Side-chain swaps in an antibody Fv against an Endozoicomonas four helix bundle protein

The target is a four helix bundle protein from Endozoicomonas, possibly one domain of it (residues unprefixed below): MSNYKDLLVWQMSIELVKDIYRLIPKLPDSERYNLSDQMKRSAVSVPSNIAECAGRGSNKDYLRFLYIARGSLRELETQLIIIGELEFYKPVALLEKVNTLSKMLAGLVNAIKYAA

The starting Fv (heavy chain H:, light chain L:, each numbered sequentially): VH: DVQLQESGPSLVKPSQTLSLTCSVTGDSITNKFWSWIRKFPGNRLEYMGYVSSSGSTYYNPSLKSRISITRDTSKNQYYLDLNSVTTEDTATYYCANLQDGYWGQGTLVTVSA VL: DIVLTQSPATLSVTPGNSVSLSCRASQSVNRFLHWYQQKSHESPRLLIKYASELASGIPSRFSGSGSGTDFTLSINSVETEDFGMYFCQQNLKIPTTFGGGTKLEIK

Backbone model:
Amino acid sequence: MSNYKDLLVWQMSIELVKDIYRLIPKLPDSERYNLSDQMKRSAVSVPSNIAECAGRGSNKDYLRFLYIARGSLRELETQLIIIGELEFYKPVALLEKVNTLSKMLAGLVNAIKYAA
Amino acid sequence: DVQLQESGPSLVKPSQTLSLTCSVTGDSITNKFWSWIRKFPGNRLEYMGYVSSSGSTYYNPSLKSRISITRDTSKNQYYLDLNSVTTEDTATYYCANLQDGYWGQGTLVTVSA
Amino acid sequence: DIVLTQSPATLSVTPGNSVSLSCRASQSVNRFLHWYQQKSHESPRLLIKYASELASGIPSRFSGSGSGTDFTLSINSVETEDFGMYFCQQNLKIPTTFGGGTKLEIK
């Protein structure tokens, strides 16, 4: 029996959500509502879709949710780059966490896609 | 770069609490997951648990009732407490960040009457 | 818990020859399998990440392969500095687990 909470990638994605929510109050008020909402949705989507993967009966469904999680992580990466380019926040540590999660998700996708 | 150093007593009596400190330099402990691992005589490694970047903890179920991992972010240190030790807890104890492969040098703790 | 079984327990080799070390997982770890070297009185040193990715600063004579349950660490043309313990580690699921190790020694 697979419990998604046993997945280290899920645990790390939860920590990323916490980091994003702690970042939001540090952004300028004028960008807070639009950019903040997008970042929160992207961040929460990652662990949500990893959890959907676990316990699914087919590899096709599993891959669909992993692709959604990976897409959300790429979206969040872009949003972090944007706040850095606009000089709202220096996102170096967060981008490193995103990169680590991206590698882990890519590994999961590849293993499922090419399973015999 | 990131360095980890274990410290604490090398000898602990049975039934006492084993307490170790990991001092981290080169990064904030609020940025990563920080683990305790031990190596028994005979080279078997056992993962003990972690404290996350936010302070959440995970304990190996084999140790859950005996283990506590805490931290002090102002000192950039995290700690291991292992209660009610026996001679079977004699091991070399390591602190580590496994994601990036950074380990302390290890400290041998002997549990003996 | 995911059990990692390494073989052989000890491997004797003459410098210049090539060797392969095996790590087998009790259930799939996908590519979440990492290799470490530990010499006497030293910290573990990360060699290979994610089954096949060479860690920073590691010589190219080291390579890793495998996915799922069967993994191999290869050392092409063993050098005298390579003798020591080698162990695998999985980090797909918590608790992370380690193999029992392979001791690489001079023949």

Nobody has measured binding here, so every structure and outcome below is a computed prediction.

1. The first candidate makes the swap L:I94R in CDR-L3. The isoleucine packs against the target's D6, L8 and Q11 and has a backbone hydrogen bond to D6. Under this variant, interaction with the target is predicted to be favoured, and it becomes the working design. Arginine keeps those contacts and adds a salt bridge to D6 and a hydrogen bond to Q11, though L:N91 loses its packing on L8. The likely benefit here is a long side chain that can both pack and reach polar partners.

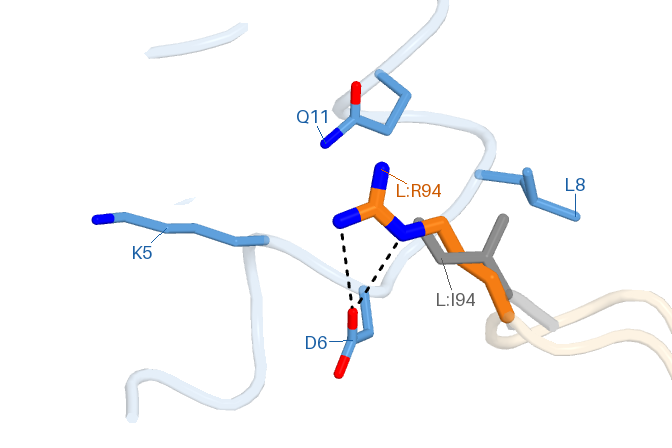
L:I94R beside K5, D6, L8 and Q11, with the old side chain gray, the new one orange and target residues blue. Each close-up shows one of several predicted models, with close polar atoms joined by dashes; the discussion ignores those that don't recur across predictions.

2. This candidate pairs L:N30A with L:L92Y. The asparagine in CDR-L1 rests on A111, while the leucine in CDR-L3 packs on L7 and bonds backbone to backbone with L8. Carrying both, the binder has better predicted binding than the working design, so both stay. Alanine only grazes L108 and A111, tyrosine repeats the leucine's contacts, and L:N91 returns to L8. An aromatic ring may cover this greasy patch better, but neither swap can be credited alone.

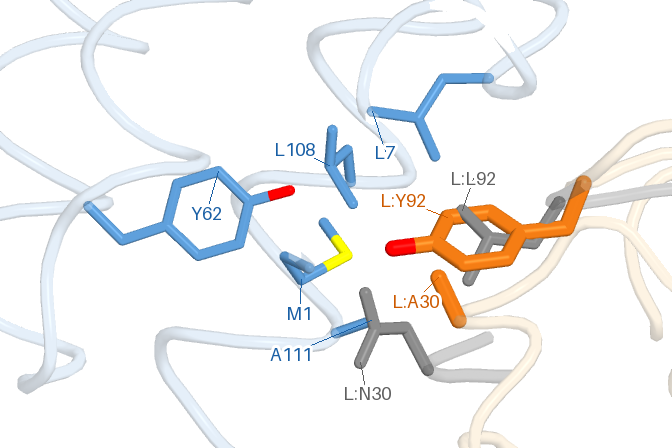
L:L92Y and L:N30A with the target's M1, L7, Y62, L108 and A111.

3. Next come H:F33Y and L:R31G. The phenylalanine in CDR-H1 lies across Q11, M12 and E15, and the arginine in CDR-L1 just brushes G107 and A111. Against the working design, the pair is predicted to bind more weakly and is dropped. Tyrosine trades packing on Q11 for a hydrogen bond to its backbone, and glycine remains marginal. The hydroxyl may fit poorly, or glycine may loosen its loop.

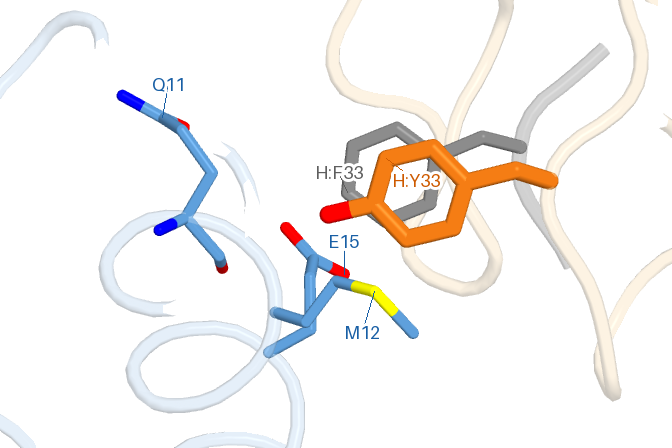
H:F33Y with the target's Q11, M12 and E15.

4. H:Y50G removes a CDR-H2 tyrosine that hydrogen-bonded to Q11 at the start but now only skims L8 and Q11. Predicted interaction is strongly disfavoured, and the tyrosine stays. Glycine makes no steady contact. H:F33 comes off M12 and E15, H:S53 leaves E15 for D19 and K97, and H:N31 meets A93. That rearrangement suggests the tyrosine helps hold its neighbours in position.

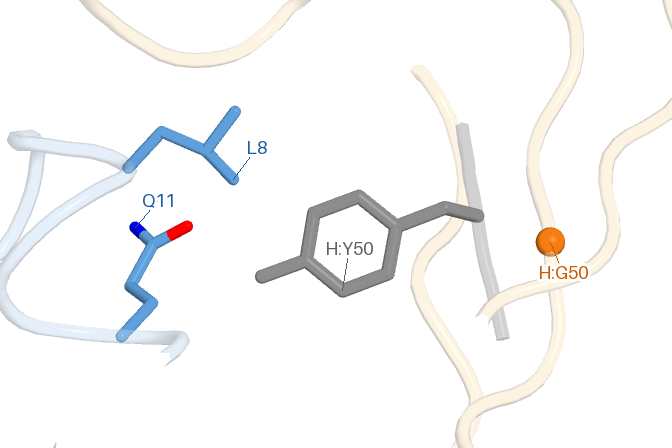
H:Y50G near the target's L8 and Q11.

5. Here the swaps are L:Y50F and L:K93S. This tyrosine, in CDR-L2, packs on M104, and the lysine packs on D6 and L7. With both, modelled binding is about unchanged, and the working design stands. Phenylalanine still covers M104, serine has little contact with D6 or L7, and L:E53 picks up a salt bridge to K103. Neither the hydroxyl nor the lysine looks essential, unless the effects cancel.

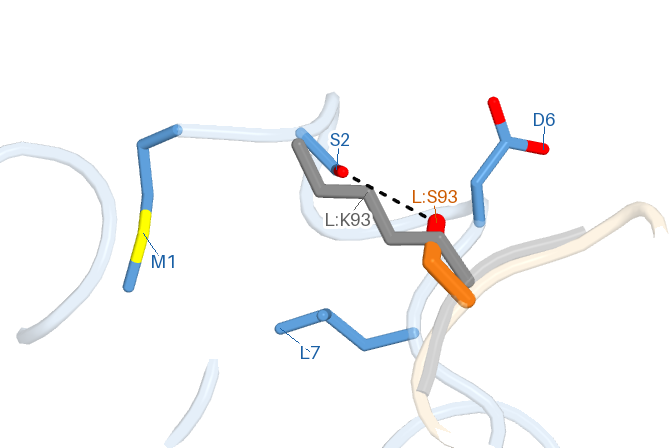
L:K93S with the target's M1, S2, D6 and L7.

6. H:S52G takes out a CDR-H2 serine that packs against E15 and hydrogen-bonds to it. Compared with the working design, it comes out far weaker in the prediction and is discarded. Glycine scarcely reaches E15. H:S56 switches its hydrogen bond from K18 to E15, and L:R94 loses packing on D6. The serine probably anchors the glutamate while leaving its neighbour free for K18, though glycine's flexibility could also contribute.

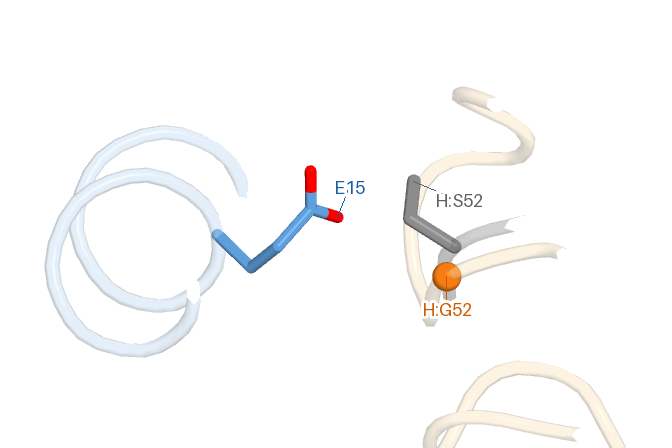
H:S52G next to the target's E15.

7. This candidate combines H:Y50R and L:Y92D. The heavy-chain tyrosine lightly touches L8 and Q11, and the light-chain one packs on L7 and has the backbone bond to L8. Under these swaps, interaction is expected to be heavily disfavoured, so neither is kept. No reliable pose emerges, leaving no new contacts to read. Placing charges beside the target's leucines is plausibly costly, but either swap could be responsible.

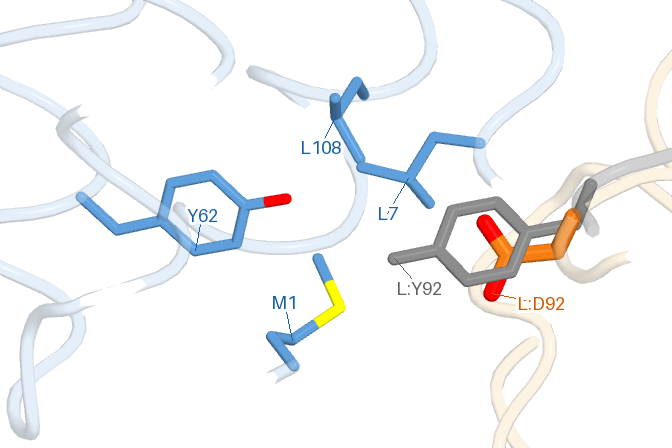
L:Y92D laid onto the earlier design's pose, with the target's M1, L7, Y62 and L108.

8. H:Y50F removes only the hydroxyl from the tyrosine at the edge of L8 and Q11. Carrying it, the binder is greatly impaired in predicted binding, and the working design is retained. Phenylalanine makes the same faint contacts, and L:R94 loses packing on D6, which hardly explains so large a drop. Since a ring alone is not enough, I would infer a role for the hydroxyl, perhaps in organizing the surroundings of Q11.

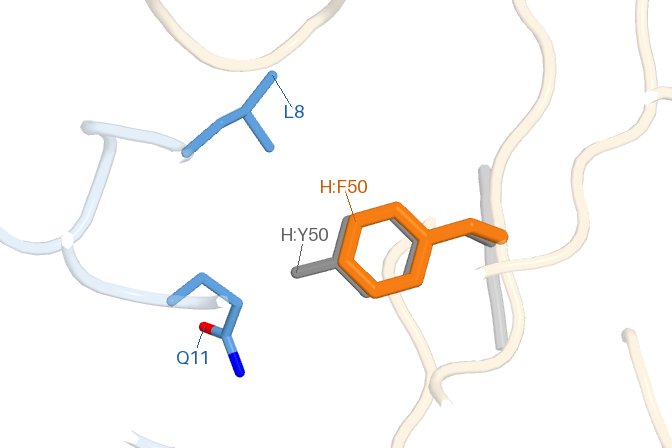
H:Y50F near the target's L8 and Q11.

9. Now L:F32S goes in with L:N91L. The phenylalanine in CDR-L1 packs on M104 and L108, and the asparagine on L8. Versus the working design, predicted binding is stronger, and both swaps are carried forward. Serine only grazes M104, and leucine only grazes L8 and M104. Elsewhere L:Y50 packs on K103, L:E53 forms its salt bridge to K103, and L:R94 leaves L8. Losing the ring may let CDR-L2 settle closer while leucine suits the nonpolar surroundings, but the two effects cannot be separated.

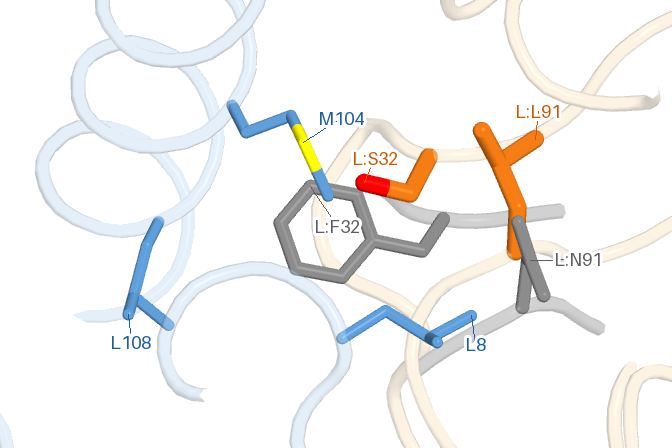
L:F32S and L:N91L with the target's L8, M104 and L108.

10. H:S53D replaces a CDR-H2 serine that hydrogen-bonds to E15. The interaction is predicted to be essentially unaffected, so the serine remains. Aspartate packs on E15 and forms a salt bridge with K97, but sits close to the negative charges of E15 and D19. Attraction and repulsion probably offset each other.

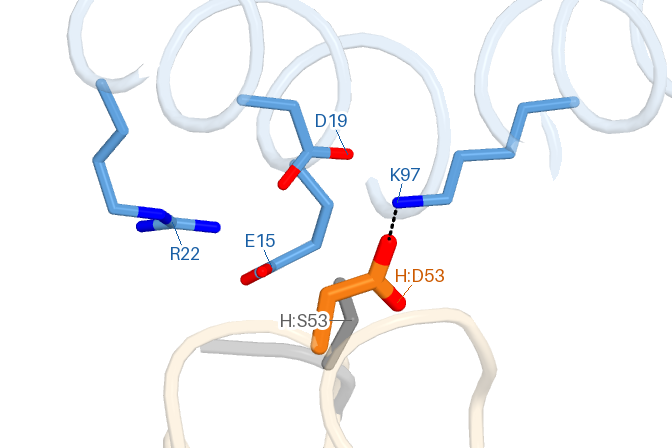
H:S53D among the target's E15, D19, R22 and K97.

11. H:S53D returns, this time with H:D100Y. The serine bonds to E15 as before, and the CDR-H3 aspartate has only slight contact with T100. With this pair, computed binding is level with the working design, and neither swap is adopted. H:D53 has the same mix of charged neighbours, while the tyrosine packs on E96 and hydrogen-bonds to T100. Since H:S53D alone is also neutral, those extra contacts seem to add little.

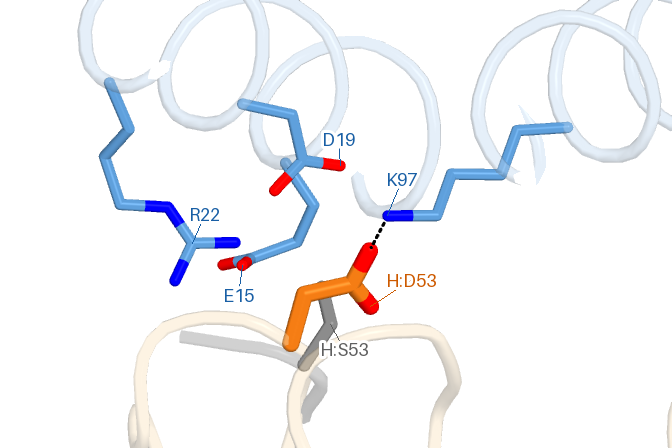
H:S53D, from the paired candidate, among the target's E15, D19, R22 and K97.

12. The next pair is H:S53N and L:A30V. The serine supplies its hydrogen bond to E15, and the alanine now packs on L108. Set against the working design, this candidate is predicted to be weaker and is left behind. Asparagine packs on E15 but bonds to D19 instead, and valine spreads over G107, L108 and A111. The lost E15 bond may matter, with no K97 salt bridge to compensate, or valine may crowd the helix.

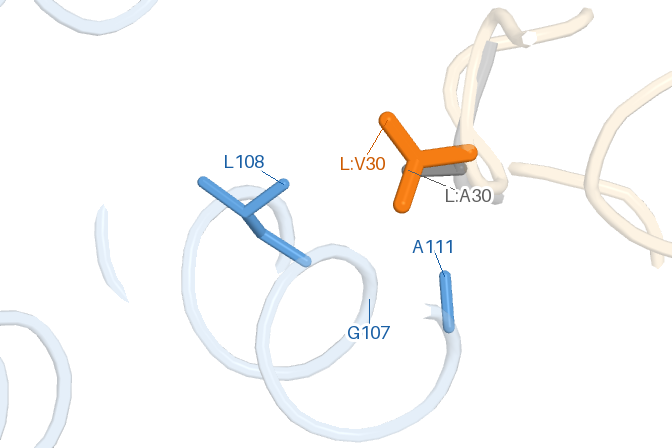
L:A30V with the target's G107, L108 and A111.

13. H:K32L and L:E53Q each neutralize a charge. The CDR-H1 lysine forms a salt bridge with E96, and the CDR-L2 glutamate forms one with K103. Under this variant, modelled interaction is disfavoured, so both charges stay. Leucine finds no steady partner, while glutamine packs on K103 and hydrogen-bonds to it. L:R31 comes off N110 and L:Y50 off K103, although H:L98 and L:R94 gain packing on L8 and H:N31 bonds to K97. Losing two salt bridges is the likeliest cost, in unknown shares.

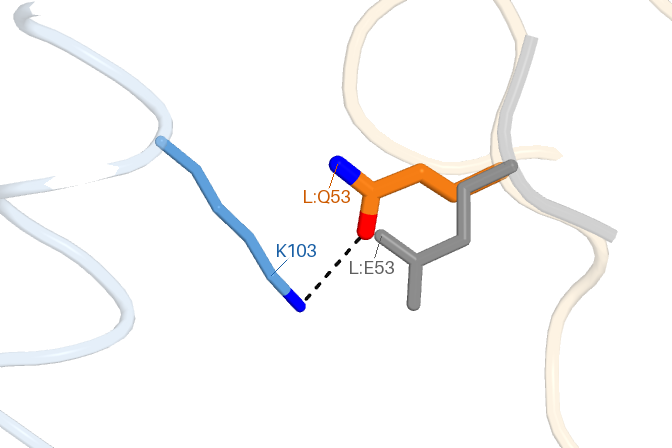
L:E53Q next to the target's K103.

14. H:S54K and H:S56W enlarge two CDR-H2 serines. H:S54 bonds to E15 through both backbone and side chain, and also packs on and bonds to K18, as H:S56 bonds to K18. Carrying these swaps, the binder is severely impaired in predicted binding, and the serines are kept. Lysine retains the backbone bond, packs on E15 and K18 and forms a salt bridge with D19, but approaches the positive R22. Tryptophan only packs on K18. The new contacts apparently cannot replace the serines' side-chain hydrogen bonds.

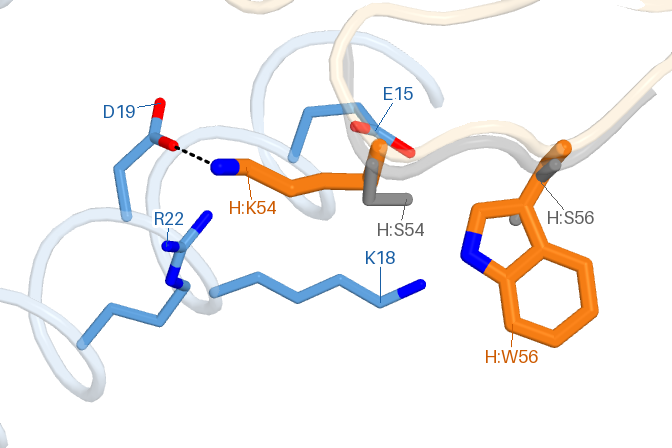
H:S54K and H:S56W with the target's E15, K18, D19 and R22.

15. L:R94I restores the original isoleucine, alongside L:P95N. The arginine packs on D6 and Q11, with a salt bridge and backbone bond to D6 and a hydrogen bond to Q11. The proline has no steady contact. Relative to the working design, predicted binding is about equivalent, so nothing changes. Isoleucine keeps the backbone bond and packs on D6, L8 and Q11, while asparagine stays clear of the target. H:F33, H:Q99 and L:L91 also gain packing on L8, which may make up for the lost polar contacts. Arginine's advantage therefore seems to depend on its neighbours.

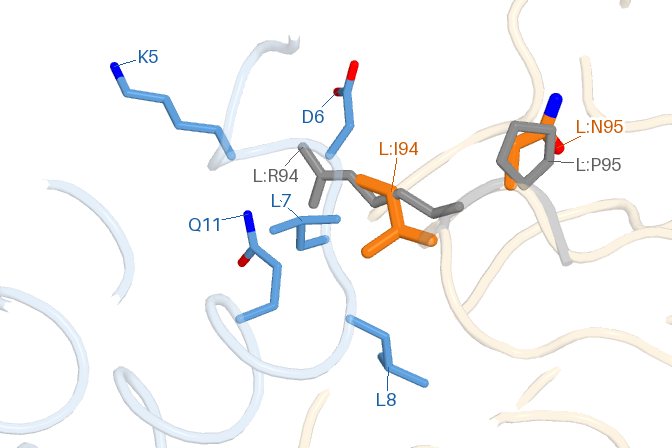
L:R94I and L:P95N with the target's K5, D6, L7, L8 and Q11.

The best design overall is candidate 9, carrying L:N30A, L:F32S, L:N91L, L:L92Y and L:I94R. It has a confidently modelled interface and far better predicted binding than the start.

Its sequence: VH: DVQLQESGPSLVKPSQTLSLTCSVTGDSITNKFWSWIRKFPGNRLEYMGYVSSSGSTYYNPSLKSRISITRDTSKNQYYLDLNSVTTEDTATYYCANLQDGYWGQGTLVTVSA VL: DIVLTQSPATLSVTPGNSVSLSCRASQSVARSLHWYQQKSHESPRLLIKYASELASGIPSRFSGSGSGTDFTLSINSVETEDFGMYFCQQLYKRPTTFGGGTKLEIK

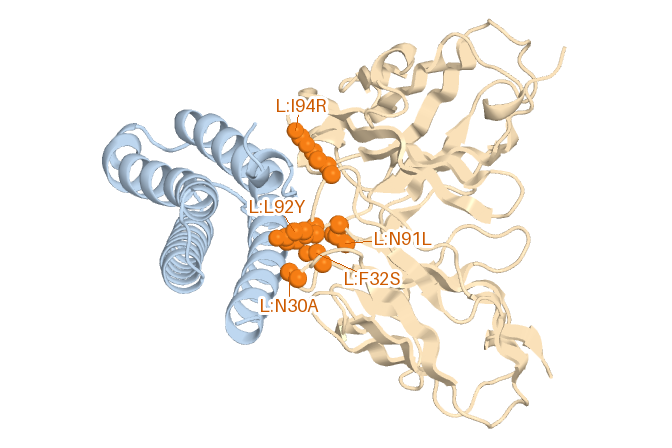
The whole final complex, with the target pale blue, the binder pale orange and side chains that differ from the start as orange spheres.

So what does this target want? At E15 and K18, the predictions favour small hydrogen-bonding side chains, especially serine at H:52 and, on paired evidence, at H:54 and H:56. H:53 also tolerates aspartate. They favour tyrosine at H:50 despite its sparse contacts, and the best design keeps H:F33 across Q11, M12 and E15.

Along D6 to L8, the favoured arrangement is backbone pairing with CDR-L3, tyrosine at L:92, and arginine at L:94, with isoleucine comparable alongside L:P95N. Around M104 and L108, it is a ring at L:50, small residues at L:30 and L:32, and leucine at L:91, all on the evidence of paired swaps. The predictions also favour keeping opposite charges facing E96 and K103, from H:K32 and L:E53.

Avoid replacing H:Y50, stripping H:S52, or putting bulk at H:54 and H:56 together. Be wary of charges beside L7 and L8 at H:50 and L:92, and do not assume that added contacts mean stronger predicted binding.